Client: The target is a DUF892 family protein: MTHENSVALLTQFVKAHLERLVLLREFRKTVDDPYFKSALSFTIEDTQEAIARASSRLRQLGEIATSKISDETSEKLLRQGSTRRTPADKIRFVHKGLVMQMAWYDTYVKALRDDPDTQATLVALAEQARLRLERWENMMDELKVSPDKSV

The starting nanobody is: QVQLQESGGGLVQAGSSLRLACAATGSIKGIQEVGWYRQAPGKQRGMVAIILENGATLYADSVKGRFTISRDNAKNTVYLQMNSLKPEDTATYYCHAADFFGFGSDPDDFDYWGQGTQVTVSS

A model of the two together, with the target as the first chain:
């Protein structure tokens, strides 16, 4: 199969973003601040759009995109999320994930030279992710939440 | 907390094979990706081979068909089989494990690097 790397990367992307939605939705339920809640709502929708774009390319490659994660995985993620007790801790946790995700794009866009259509999909997803990170950092500034030093 | 230790590097002639191993302490099961990067003097570190959590593999174009990455979950170890080695494969090889999407339990532990092992290929 000439597109095995494309399928592997898109499959990983969809699964990881479905997992991120579990945490974002749980944080949205438990946060009272209207601005933070609105930022979470926007980020959830933006993440769903990213999943849809990756899933569309995956279907074009003849694959079935997953639409759910297991109950066991969901319970594990929710336990991990619950250790972030304050709103600032939640904001920093999401921020770290968004920052680390940019390294994923930097690594893998170049690996897809043999599949220009999937490469273009990853470039578009990378730009969406950059804007998502930028918006999240703008919210952090407005709420006076500093990133952790290791970010 | 995960710690990574590479082994299997050395000095070989062009056309030879080597097998690198990356042994982990702490579980790498469930980490999104584990792989190998390399850095030659004066160059930036670059991806060589990655194995994803779902078992799928990715390779740099320069090593496709010559290198094979594999995982042994029972031994908590990732291997890089390097065949038909060329002088341009000369580099320090680093094992890397990453959760790029932020699901680690410690906010400072999104990725882990080994210390590196030297591979030198003489002509």
């Amino acid at each position: 199969m000439t597109h095995e790397n494309s399928v592997a990367l898109l499959t990983q992307f969809v699964k990881a973003h479905l997992e991120r939605l579990v945490l974002l939705r749980e944080f949205r339920k438990t946060v009272d601040d209207p601005y933070f809640k609105s930022a979470l709502s926007f980020t959830i929708e933006d993440t769903q759009e990213a999943i849809a774009r990756a899933s569309s390319r995956l279907r074009q490659l003849g694959e079935i995109a997953t639409s759910k994660i297991s109950d066991e995985t969901s319970e594990k993620l929710l336990r991990q999320g619950s250790t972030r007790r304050t709103p600032a801790d939640k904001i920093r946790f999401v921020h770290k994930g968004l920052v680390m995700q940019m390294a994923w794009y930097d690594t893998y866009v170049k690996a897809l030279r043999d599949d220009p259509d999937t490469q273009a999909t990853l470039v578009a997803l990378a730009e969406q992710a950059r804007l998502r990170l930028e918006r999240w950092e703008n919210m952090m500034d407005e709420l006076k939440v500093s990133p952790d030093k290791s970010v | 907390q995960v710690q990574l230790q590479e082994s299997g590097g050395g000095l070989v002639q062009a056309g030879s094979s080597l097998r690198l191993a990356c042994a982990a302490t702490g579980s790498i099961k469930g980490i999104q990706e584990v792989g190998w990067y390399r850095q030659a003097p004066g160059k930036q570190r670059g991806m060589v081979a990655i194995i994803l959590e779902n078992g799928a593999t990715l390779y740099a174009d320069s090593v496709k068909g010559r290198f094979t990455i594999s995982r042994d979950n029972a031994k908590n170890t990732v291997y890089l089989q390097m065949n038909s080695l060329k002088p341009e494969d000369t580099a320090t090889y680093y094992c890397h494990a990453a959760d790029f999407f932020g699901f680690g339990s410690d906010p400072d532990d999104f990725d882990y690097w080994g210390q590196g092992t030297q591979v030198t290929v003489s002509s």

Consultant: Nothing here is measured in a lab; structures and outcomes alike are computer predictions.

Client: Numbering sequentially along each chain, what does the binder's glycine 104 to histidine do?

Consultant: It ranks about the same. This CDR3 glycine has no stable partner. Histidine hydrogen-bonds to target Glu19, but binder Asp108 loses its salt bridge to target Lys96, perhaps cancelling the gain.

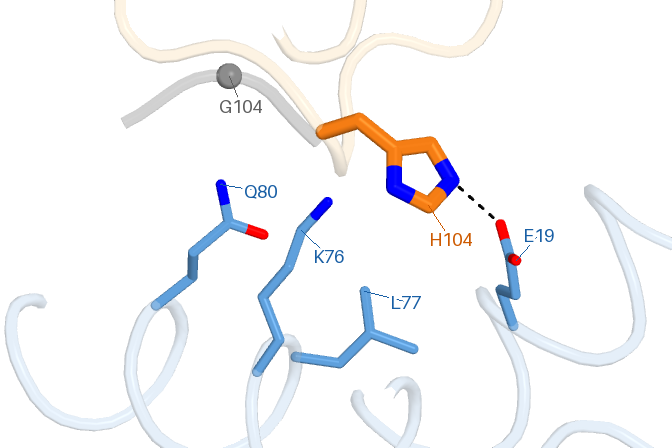
Glycine 104 to histidine near target Glu19, with the old side chain gray, the new orange and target residues blue. The close-ups each come from a single predicted structure, whose polar contacts are dashed; the discussion ignores those that don't recur across predictions.

Client: And phenylalanine 101 to tyrosine with aspartate 108 to glutamate?

Consultant: That design is less likely to bind, by the model. Originally, these CDR3 residues pack against a target patch including His17 and Trp104 and pair with target Lys96, respectively. The mutant cannot be placed reliably, so contacts cannot apportion the blame.

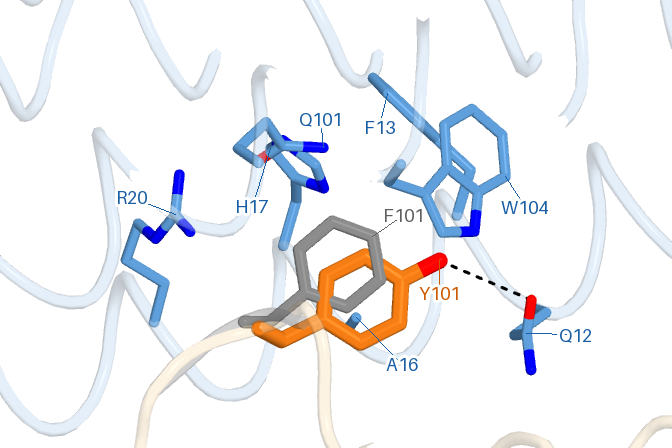
Phenylalanine 101 to tyrosine near target Ala16, His17 and Trp104.

Client: What about asparagine 54 to leucine with leucine 58 to proline?

Consultant: Computed binding goes down sharply, with no dependable pose. In CDR2, Asn54 only grazes the target, while Leu58 rests against target Asn5, Leu9 and Tyr108. Proline may distort the backbone there, though neither mutation is tested alone.

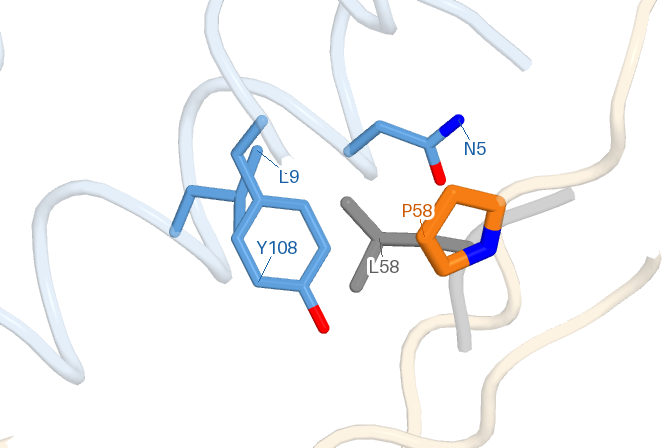
Leucine 58 to proline near target Asn5, Leu9 and Tyr108.

Client: Aspartate 106 to asparagine?

Consultant: The ranking hardly moves. This CDR3 residue goes from brushing target Arg84 to brushing Lys96, so its charge seems dispensable. Salt bridges to target Lys15 and Lys96 disappear elsewhere without evident cost.

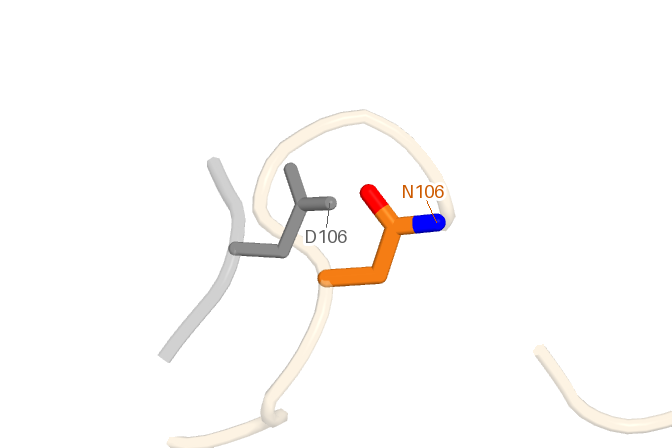
Aspartate 106 to asparagine, with no target residue close enough to draw.

Client: Glutamate 53 to aspartate?

Consultant: Predicted affinity holds steady. The shorter CDR2 side chain loses its salt bridge to target Lys15, suggesting that this pairing contributes little.

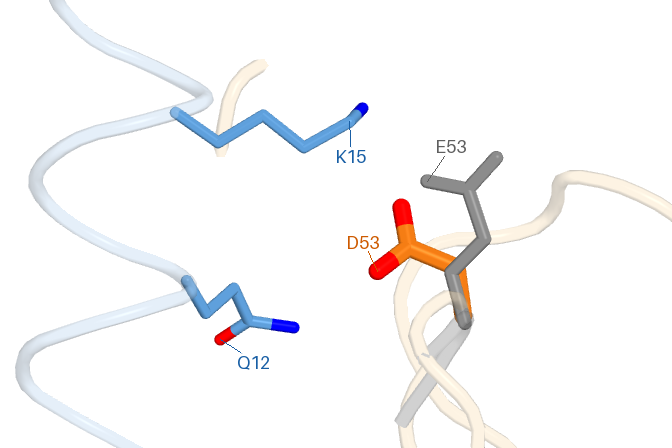
Glutamate 53 to aspartate near target Gln12 and Lys15.

Client: How does phenylalanine 110 to tyrosine fare?

Consultant: It ranks level with the start. The CDR3 ring stays against target Met100 and trades Lys96 for Ala103. New hydrogen bonds elsewhere bring no net benefit.

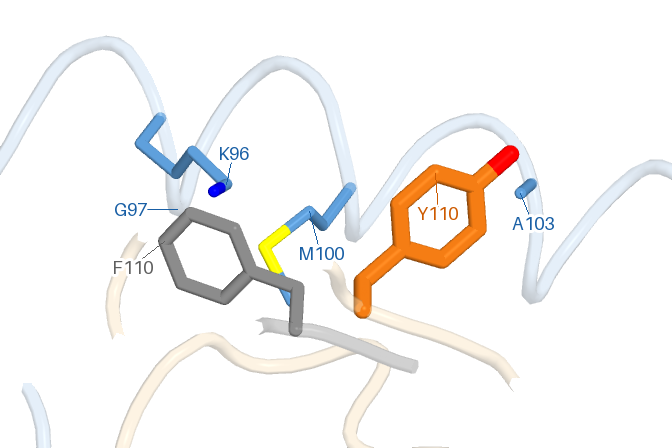
Phenylalanine 110 to tyrosine near target Lys96, Met100 and Ala103.

Client: And phenylalanine 101 to tyrosine by itself?

Consultant: That is expected to reduce affinity. The ring keeps target Ala16 and His17 and leans on Arg20, but leaves Gln12, Gln101 and Trp104. Binder Phe100 also loses its backbone hydrogen bond to target Gln101. The added hydroxyl probably fits this pocket poorly and displaces the loop.

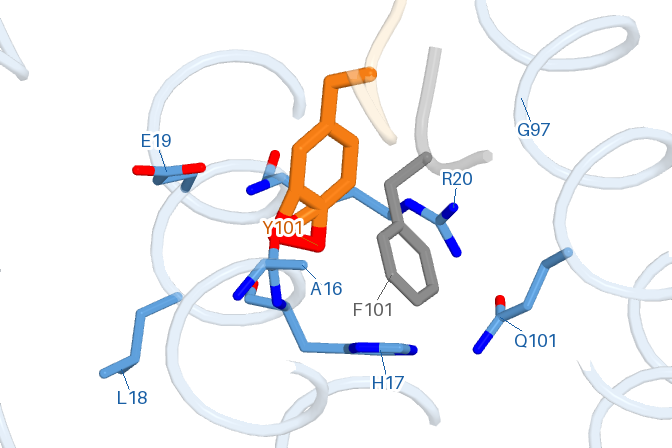
Phenylalanine 101 to tyrosine near target Ala16, His17 and Arg20.

Client: Leucine 58 to valine with phenylalanine 103 to leucine?

Consultant: This design ranks higher and replaces the start as the current lead. Val58 keeps the same target partners, Asn5, Leu9 and Tyr108. In CDR3, Leu103 retains target Glu19, Arg20 and Leu77 but gives up Leu23 and a backbone hydrogen bond to Gln80. Hydrogen bonds appear from binder Glu33 to target Gln12 and from binder Tyr59's backbone to target Asn5. The binder may seat better, but neither mutation can take sole credit.

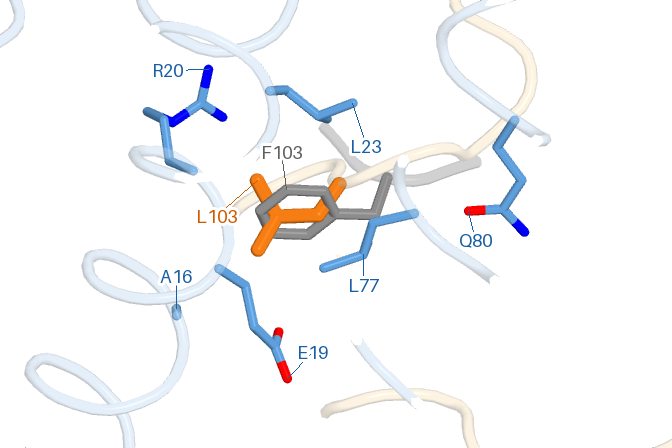
Phenylalanine 103 to leucine near target Glu19, Arg20 and Leu77.

Client: From there, leucine 103 to tyrosine?

Consultant: Computed binding goes up, making this the current lead. Tyrosine keeps target Arg20 and exchanges Glu19 and Leu77 for Leu23 and Phe93. Its longer, aromatic side chain may reach those hydrophobic residues better in this design.

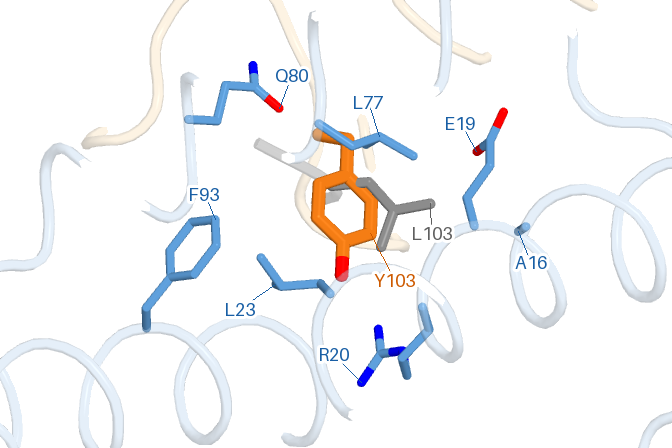
Leucine 103 to tyrosine near target Arg20, Leu23 and Phe93.

Client: Proline 107 to glutamate?

Consultant: Expected affinity is essentially unchanged. This CDR3 position loses its backbone hydrogen bond to target Lys96 and finds no lasting replacement. A new salt bridge between binder Asp106 and target Arg84 may compensate.

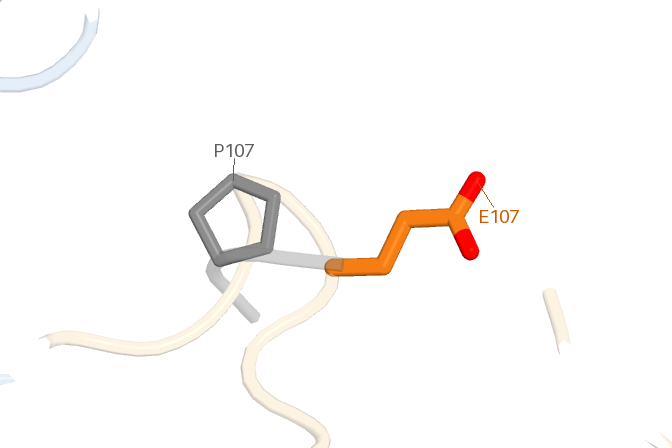
Proline 107 to glutamate, with the old binder overlaid on the new pose and no target residue close enough to draw.

Client: What happens with glutamate 33 to threonine?

Consultant: The design ranks lower. In CDR1, Glu33 hydrogen-bonds to target Gln12 and Tyr108 and lies against that tyrosine. Threonine keeps only the Gln12 bond, and binder Val58 also loses Tyr108. Threonine seems too short to engage that ring.

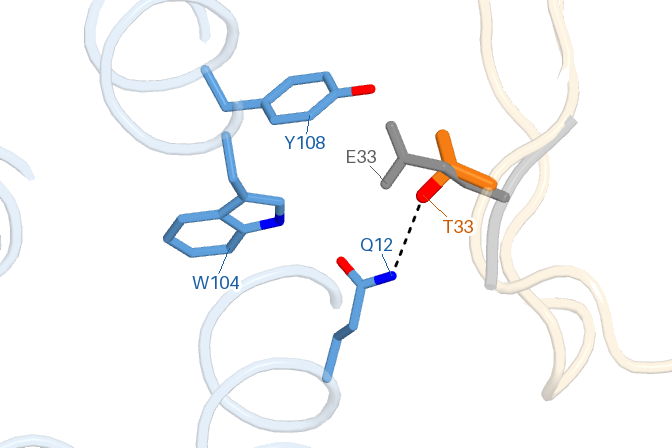
Glutamate 33 to threonine near target Gln12, Trp104 and Tyr108.

Client: Tyrosine 103 to glutamine?

Consultant: By the model, binding becomes less likely. Glutamine settles against target Ala16 and Glu19 instead of Arg20, Leu23 and Phe93. A flexible polar amide is presumably a poor cover for that largely hydrophobic patch.

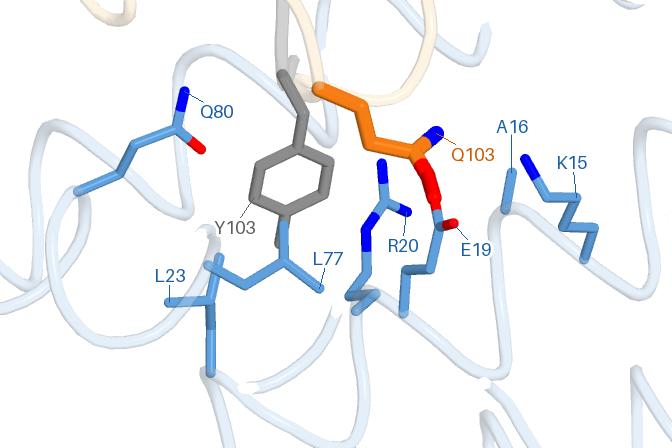
Tyrosine 103 to glutamine near target Ala16, Glu19 and Leu23.

Client: Leucine 52 to phenylalanine?

Consultant: This mutation is expected to enhance affinity and joins the current lead. The CDR2 ring keeps target Ala8 and Gln12 and adds Leu9, plausibly filling more space along the helix. Binder Glu33 switches a hydrogen bond from target Gln12 to Trp104, while binder Phe101 leaves Gln12.

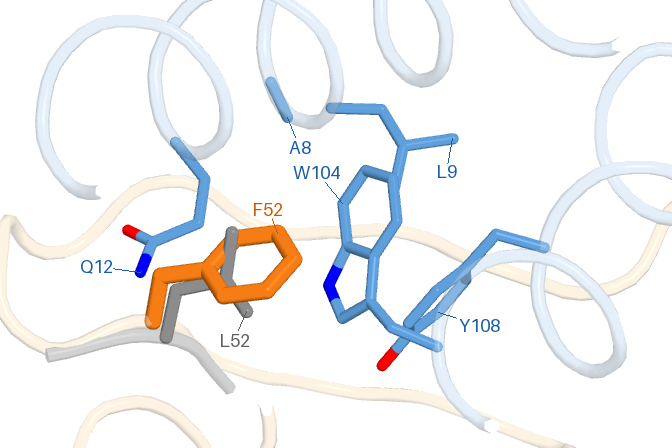
Leucine 52 to phenylalanine near target Ala8, Leu9 and Gln12.

Client: Glutamate 53 to aspartate with tyrosine 103 to leucine?

Consultant: There is little change in rank. Asp53 preserves the salt bridge to target Lys15. In the current lead, Tyr103 hydrogen-bonds to target Glu19 and nestles against Leu23, Leu77 and Phe93, whereas leucine merely skims Gln80. The contacts don't explain why that loss is tolerated.

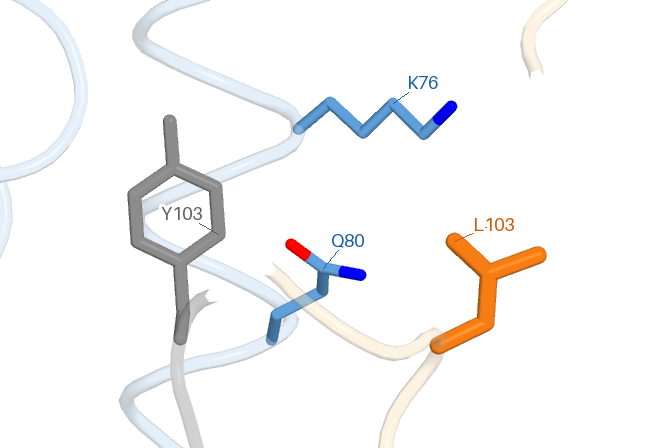
Tyrosine 103 to leucine near target Lys76 and Gln80, with the old binder overlaid on the new pose.

Client: Glycine 30 to asparagine?

Consultant: Computed binding stays about level. This CDR1 glycine has no consistent contact, and asparagine scarcely reaches target Lys76, so the position looks peripheral.

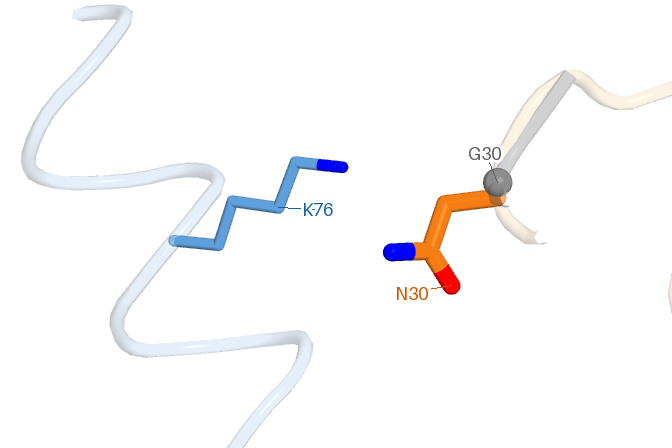
Glycine 30 to asparagine near target Lys76.

Client: Alanine 56 to glycine with tyrosine 103 to leucine?

Consultant: It ranks alongside the current lead, which stays. Removing the CDR2 methyl group loosens contact with target Ala8. Leu103 keeps target Leu23 and Leu77 but loses Glu19 and Phe93. New backbone hydrogen bonds to target Gln80 and Lys96 may offset this, and tyrosine's earlier advantage seems to depend on the surrounding sequence.

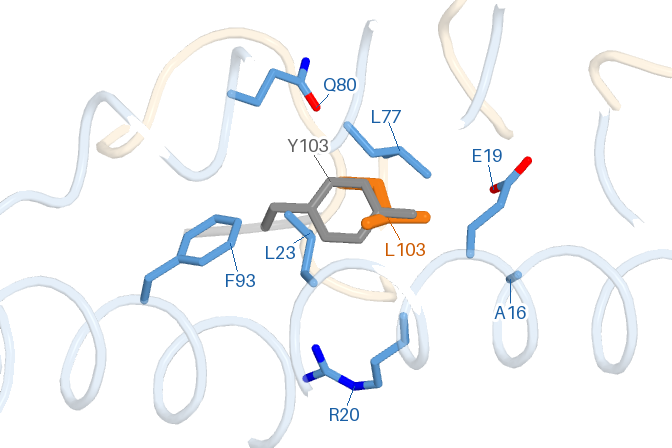
Tyrosine 103 to leucine near target Leu23, Leu77 and Phe93.

Client: Which design comes out best overall?

Consultant: The one carrying Phe52, Val58 and Tyr103. It ranks far higher than the start, with a confidently predicted interface: QVQLQESGGGLVQAGSSLRLACAATGSIKGIQEVGWYRQAPGKQRGMVAIIFENGATVYADSVKGRFTISRDNAKNTVYLQMNSLKPEDTATYYCHAADFFGYGSDPDDFDYWGQGTQVTVSS

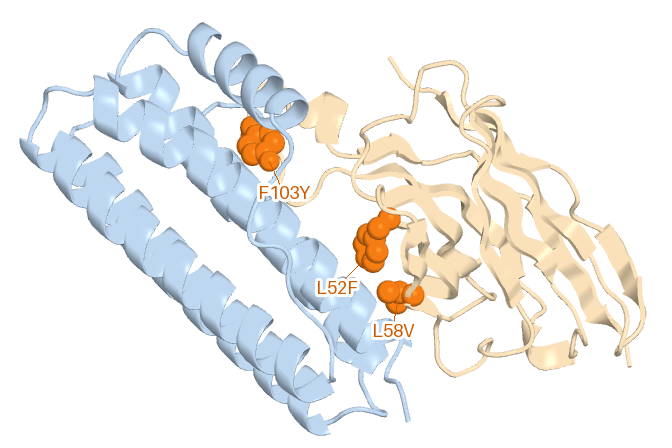
The final complex, with the target pale blue, the binder pale orange and side chains that differ from the start as orange spheres.

Client: So what does this target want from a binder?

Consultant: The predictions favor hydrophobic packing across its helices, supported by well-placed hydrogen bonds. In CDR2, that means phenylalanine at 52 against target Ala8, Leu9 and Gln12, and an aliphatic residue such as valine at 58 against Leu9 and Tyr108. In CDR1, glutamate at 33 has the reach to bond with target Trp104 and Tyr108.

In CDR3, they favor phenylalanine at 101 against target Ala16, His17 and Trp104, beside binder Phe100 and its backbone bond to target Gln101. Position 103 suits a large, mostly hydrophobic side chain near target Leu23 and Leu77: tyrosine, or leucine in some designs.

They argue against tyrosine at 101, threonine at 33, glutamine at 103, and proline at 58 combined with leucine at 54. The polar mutations at 30, 53, 104, 106 and 107 do little for predicted binding.